Tuning a nanobody against a beta-lactamase hydrolase-like protein

The target is the beta-lactamase hydrolase-like protein phosphatase-like domain-containing protein from Robiginitomaculum sp., possibly just one domain of it.

Target sequence: MLVPPPDPLRLIIVTPDFSVSQQIFPAQMDEIKQLGYQRILAVRPDDEEDADEQPPRFILEQTAIKAGLRFSHIPIESGAAFPESAVRSAAHLFGAHPEKTLAFCLSGIRSLRLWALGTALAGTLAPEQIVQQAKLAGFELTQFTPHFERLAKGTEPFYVADDYANLI

Starting nanobody, numbered sequentially along the chain: QVQLQESGGGLVQAGGSLRLSCVASGRTDDILATVWFRQAPGKERKFVAAIIDDDTFYAESVKGRFTISRDNAKNTVHLQMNSLKPEDTAVYYCHSVMRTTTGQYWGKGTQVTVSS

Backbone model:
């Protein structure tokens, strides 16, 4: 019996050290390692809605570790504001000299936005550079520039108004 | 590619035991992990126990009471459930994750009911 080929890994490179993808699977961990990534960042909450094709996170974690990848979880609920604690955790990951990271959620969009917020808070890139890198990768974040500027300045960035809920 | 069938559910008094089985058929040589989930009425599906290769993992709420094991010769994974509590009442599902593909498979579930 022939072994069917694995589904292709579809990642989008945002910077040399950060990429996003849709949901990933245990079968893809060796390929991710061979591409030079050092960390998997799971941005998707466990058991998200009717997504029965979502692998259990602990299986992803164990297979990532076995492949030599570090594994982090910063869950962001779809349609919800990004918690301050999540943005601070992301800033820790995306500070100076970050590990090469592949982040995933259902589609990759929450992963990209978490990277943008964390990078802005850490000051690793200027807000305009964040928007430019996202745009080159196919993501439009121009409308969020004021949020990135407030984060970079350290002025009340996380839950100031309901418009942060739209940053998803 | 893989079909899973659970059995061993039923009605049991609190403090009692049940043994669930998950029999796999089809392309069973590529199974990386087998996971037991449970879902109580009106609640989200929750992790119970998993076996990944030879390593076992348990939800905190079942540690010391439940034991997962595998019989490779019969392509069967068992969940031994001891010291059952009414809170363990749920439909129990087995779930398989493949080693070399993105395939994931679910059984249809087996009802476990623990009466006070």
């Amino acid at each position: 019996m022939l072994v069917p080929p694995p589904d292709p890994l579809r990642l989008i490179i945002v910077t040399p050290d950060f990429s996003v993808s849709q949901q990933i699977f245990p079968a893809q961990m060796d390929e991710i390692k061979q591409l030079g990534y050092q960390r998997i960042l799971a941005v998707r909450p466990d058991d998200e809605e009717d997504a029965d094709e979502q692998p259990p996170r602990f299986i992803l974690e164990q297979t990532a570790i076995k492949a030599g990848l570090r594994f982090s979880h910063i869950p962001i609920e779809s349609g919800a504001a990004f918690p301050e604690s999540a943005v601070r955790s992301a800033a820790h990951l995306f500070g100076a000299h970050p590990e090469k990271t592949l982040a995933f959620c259902l589609s990759g969009i929450r992963s990209l936005r978490l990277w943008a917020l964390g990078t802005a808070l850490a000051g690793t890139l200027a807000p305009e550079q964040i928007v430019q890198q996202a745009k080159l990768a196919g993501f439009e974040l121009t409308q969020f520039t004021p949020h990135f500027e407030r984060l970079a300045k350290g002025t009340e960035p996380f839950y100031v108004a309901d418009d942060y809920a739209n940053l998803i | 590619q893989v079909q899973l069938q659970e059995s061993g559910g039923g009605l049991v008094q609190a403090g009692g035991s049940l043994r669930l089985s998950c029999v796999a058929s089809g392309r069973t040589d590529d199974i990386l992990a087998t996971v037991w989930f449970r879902q109580a009425p009106g609640k989200e599906r929750k992790f119970v126990a998993a076996i990944i290769d030879d390593d076992t993992f348990y939800a905190e709420s079942v540690k010391g009471r439940f034991t997962i094991s595998r019989d490779n010769a019969k392509n069967t994974v068992h969940l031994q459930m001891n010291s059952l509590k009414p809170e363990d009442t749920a439909v129990y599902y087995c779930h398989s994750v493949m080693r070399t593909t993105t395939g994931q498979y679910w059984g249809k579930g087996t009802q476990v009911t623990v009466s006070s």

Every structure and outcome here is a computed prediction, and no binding has been measured.

The first step mutates the nanobody from L to I at position 32, I to V at position 52 and F to I at position 57. The variant is a far poorer predicted binder. In the starting design, L32 in CDR1 rests on the target's P26, while in CDR2 I52 lies against target F58, I59 and Q62, and F57 also touches Q62. The variant cannot be placed reliably on the target, so no single mutation can be blamed. The starting design remains the parent, the best design so far.

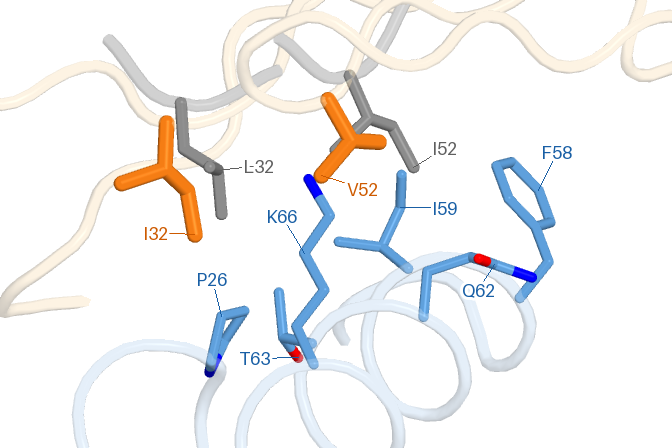
I to V at position 52 and L to I at position 32 near target P26, F58, I59 and Q62, with old side chains gray, new ones orange and target residues blue. Throughout, dashed lines are the polar contacts of just the one model drawn; the text goes by what most predictions agree on, which may be fewer bonds.

The next step combines F to Y at position 57, T to D at position 102 and Q to D at position 104. It underperforms badly in silico and is dropped. In the parent's CDR3, T102 hydrogen bonds to target D7 and touches F25, and Q104 hydrogen bonds to the backbone of target E53. The variant's binding mode is uncertain, but adding negative charges beside these acidic residues may cause repulsion.

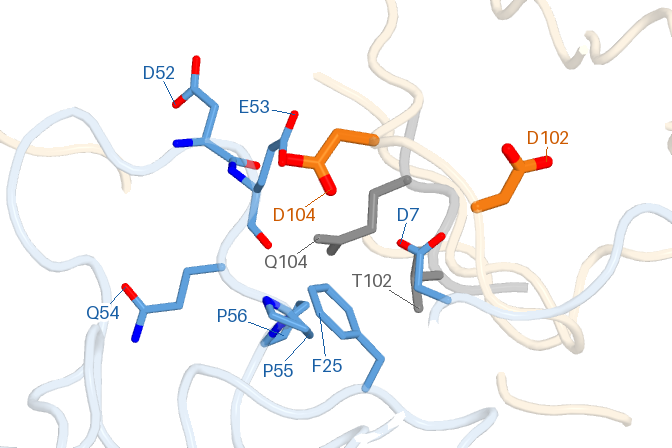
Q to D at position 104 and T to D at position 102, overlaid on the parent's pose near target D7, F25 and E53.

With I to F at position 52, the nanobody is predicted to bind more tightly. The ring gives up isoleucine's contact with target F58, keeps I59 and Q62, and reaches along the helix to T63 and K66. Nearby contacts shift too, but the wider coverage of the helix plausibly explains the gain. This becomes the parent.

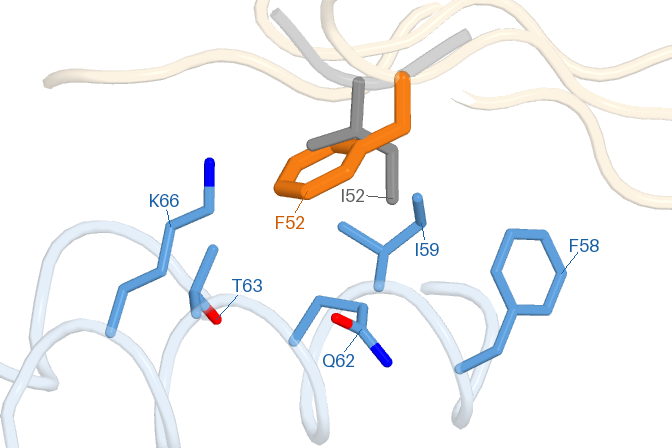
I to F at position 52 beside target F58, I59, Q62, T63 and K66.

Changing F to Y at position 57 leaves predicted affinity about the same. Either ring sits against target F58, and the added hydroxyl finds no partner. The parent keeps F57.

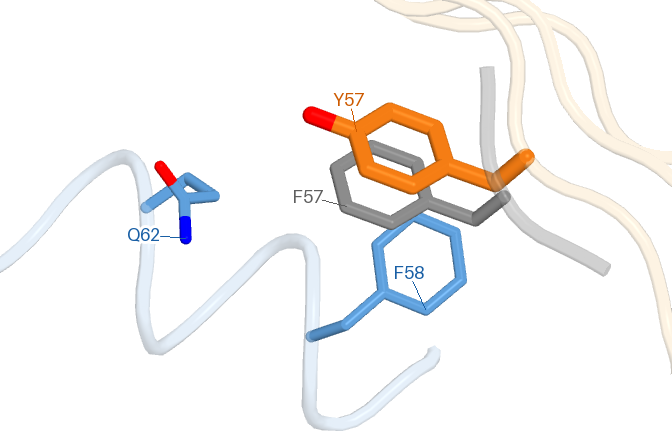
F to Y at position 57 beside target F58 and Q62.

T to Q at position 102 is expected to reduce affinity sharply. In this parent, threonine hydrogen bonds to target D7 and touches F25 and Q28. Glutamine still meets D7 and F25 but loses the hydrogen bond and Q28. Carrying a polar group here without pairing it may be costly, and T102 stays.

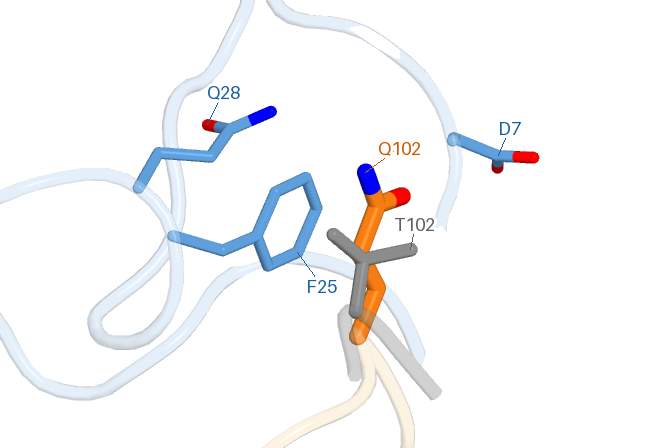
T to Q at position 102 beside target D7, F25 and Q28.

The following step brings together R to L at position 27, F to L at position 57 and T to K at position 102. The modelled interface deteriorates severely. The parent's R27, in CDR1, has no stable contact, whereas F57 leans on target F58 and T102 bonds to D7. Lysine could in principle pair with D7, but with no dependable placement for the variant, the cause is unresolved. All three mutations are discarded.

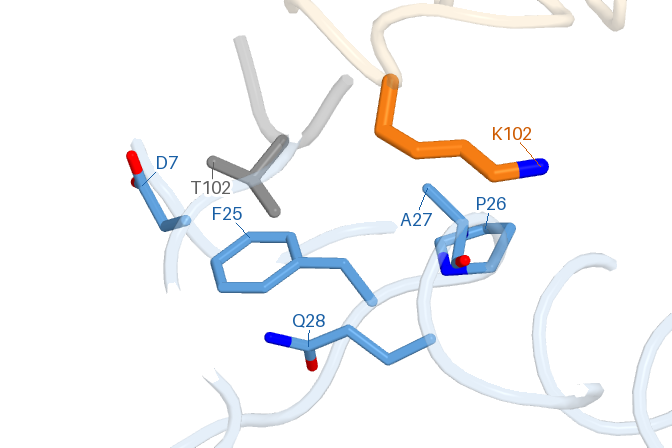
T to K at position 102, overlaid on the parent's pose near target D7, F25 and Q28.

Q to L at position 104 gives a better predicted binder. Glutamine now lies against target F25, E53 and P55 without its original hydrogen bond. Leucine keeps those neighbours and adds Q54, while the nanobody's framework residue F37 regains a contact with target P56. A nonpolar side chain probably suits the rings of F25 and P55 better than an unpaired amide does. L104 joins F52 in the parent.

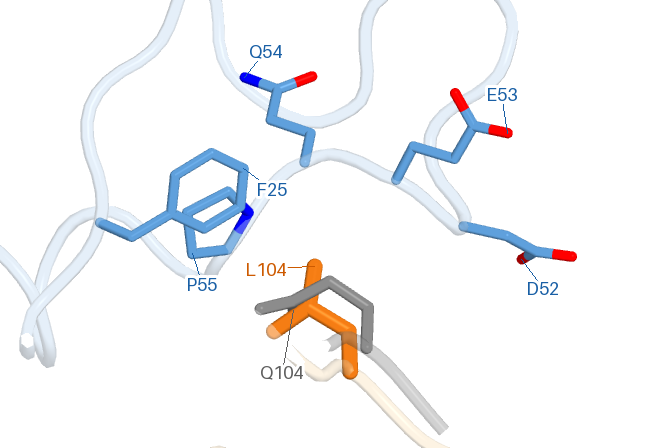
Q to L at position 104 beside target F25, E53, Q54 and P55.

On this new parent, F to Y at position 57 again makes little difference in silico. Phenylalanine touches target F58 and Q62, and tyrosine only F58, so the Q62 contact seems dispensable. The parent is unchanged.

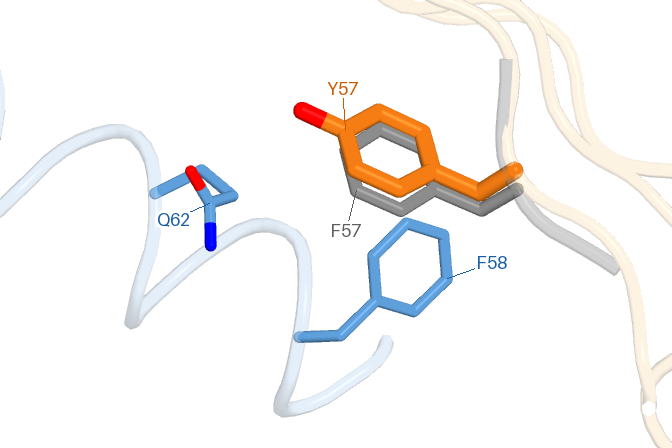
F to Y at position 57 shown with target F58 and Q62.

With A to S at position 50, in CDR2, the design is predicted to bind more weakly. Both residues touch target F58, so the contacts alone do not explain the drop. A hydroxyl may be harder to bury against that ring than a plain methyl group. A50 is retained.

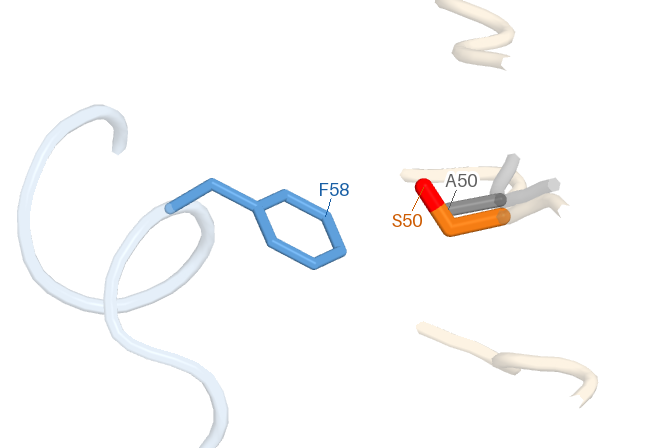
A to S at position 50 beside target F58.

L to F at position 104 underperforms by a wide margin in silico. The ring meets target F25, E53, Q54 and P55 just as leucine does, but H95 and V97 in the nanobody's CDR3 both lose target P56. The extra bulk may nudge the loop off that proline. Leucine stays.

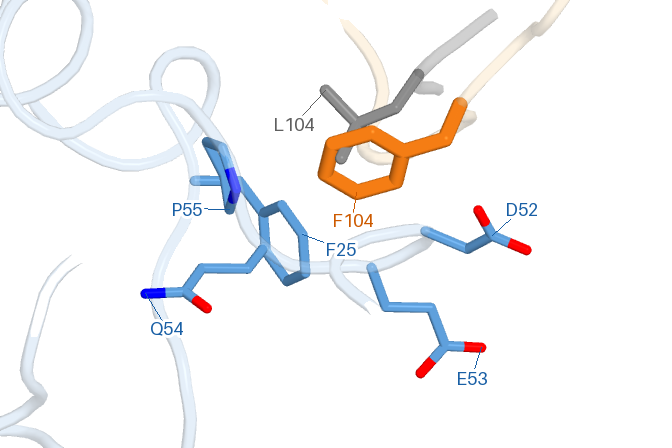
L to F at position 104 beside target F25, E53, Q54 and P55.

Tried alone, T to D at position 102 is expected to reduce affinity greatly. Aspartate still touches target F25 and hydrogen bonds to the backbone of D7, but it puts a negative charge next to D7's own. Elsewhere, the nanobody's F52 loses target T63, and its framework W106 loses a hydrogen bond to the backbone of target D52. Repulsion likely unsettles the fit, and the mutation is not kept.

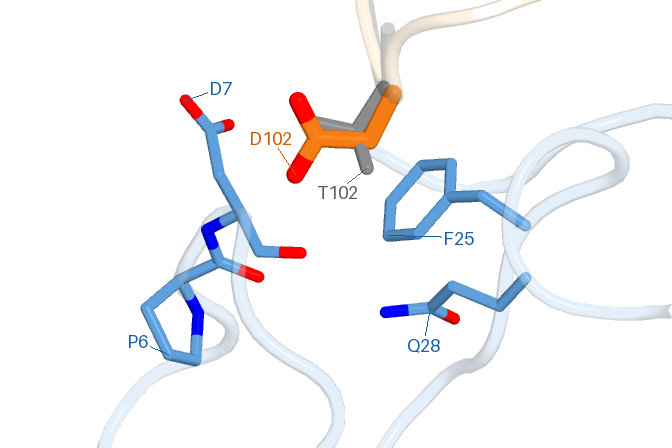
T to D at position 102 beside target P6, D7, F25 and Q28.

F to E at position 52 makes a much poorer predicted binder. Glutamate forms a salt bridge with target K66 but gives up the ring's packing on I59, Q62, T63 and K66. An exposed ion pair apparently cannot replace that coverage, so the parent holds.

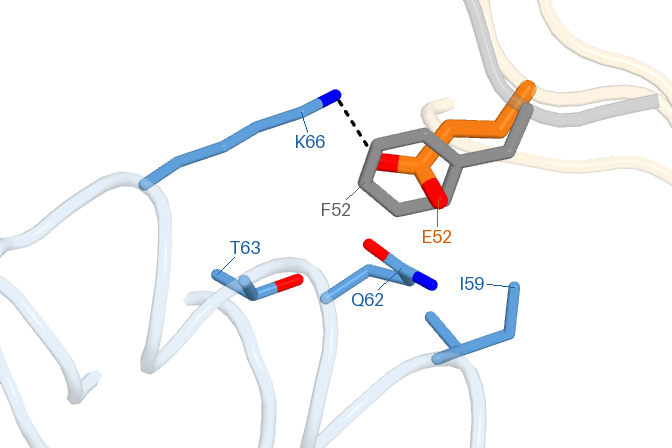
F to E at position 52 beside target I59, Q62, T63 and K66.

After T to L at position 102, predicted binding is essentially unchanged. Leucine cannot hydrogen bond to target D7, but it still lies against D7 and F25 and adds P6 and Q28. Nonpolar packing seems to make up for the lost bond, which the polar glutamine did not manage. The parent keeps threonine.

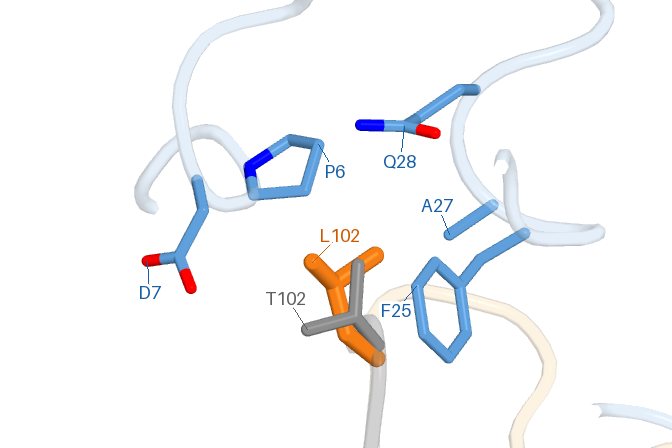
T to L at position 102 beside target P6, D7, F25 and Q28.

With L to Y at position 104, the modelled interface deteriorates markedly. Leucine nestles among target F25, E53, Q54 and P55, whereas the tyrosine variant has no trustworthy placement. Together with the phenylalanine result, this suggests that an aromatic ring fits poorly here. L104 remains.

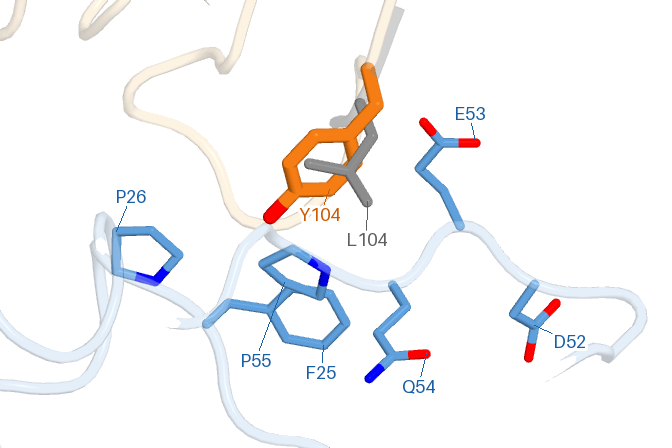
L to Y at position 104 beside target F25, E53, Q54 and P55.

Another step combines F to M at position 52, V to I at position 97 and T to R at position 102. It is predicted to bind more tightly than the parent. Flexible methionine covers target I59, Q62, T63 and K66, as phenylalanine did. Isoleucine keeps valine's contacts with target P26 and P56 and extends to I59. Arginine replaces the hydrogen bond to target D7 with a salt bridge while still touching F25. The nanobody's D55 also gains a salt bridge with target K66. Any of these could help, and their effects cannot be separated. All three mutations are kept.

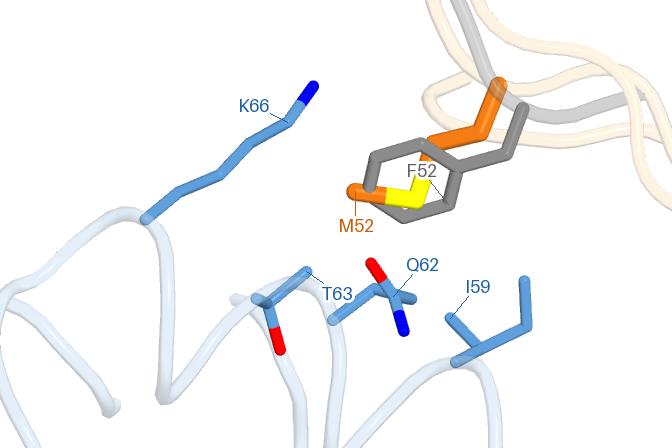
F to M at position 52 beside target I59, Q62, T63 and K66.

That design is the best overall, a far better predicted binder than the start, with a confidently modelled interface. It carries M52, I97, R102 and L104.

Final nanobody: QVQLQESGGGLVQAGGSLRLSCVASGRTDDILATVWFRQAPGKERKFVAAIMDDDTFYAESVKGRFTISRDNAKNTVHLQMNSLKPEDTAVYYCHSIMRTTRGLYWGKGTQVTVSS

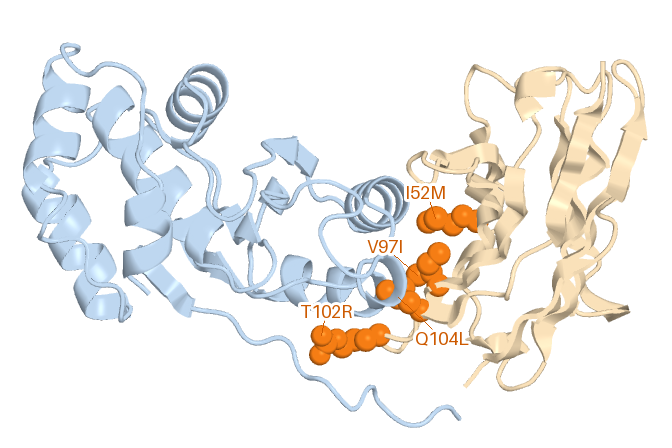
The final complex, with the target pale blue, the nanobody pale orange and side chains that differ from the start as orange spheres.

Against this target, the predictions favor a nonpolar centre with complementary charges around it. Nanobody position 52 does best with a large hydrophobic side chain, F or (in combination) M, spanning the target helix from I59 to K66. Position 104 favors leucine against target F25 and P55, and position 50 prefers alanine to serine against F58. Position 57 accepts F or Y. The nanobody's F37, H95 and I97 cover target P56, and its D53 and D55 pair with K66.

Position 102, facing target D7 and F25, accepts T or L, and the best design has R there, though neither R102 nor I97 is tested alone. The predictions argue against D or Q at 102, aromatic rings at 104, and trading the packing at 52 for a salt bridge.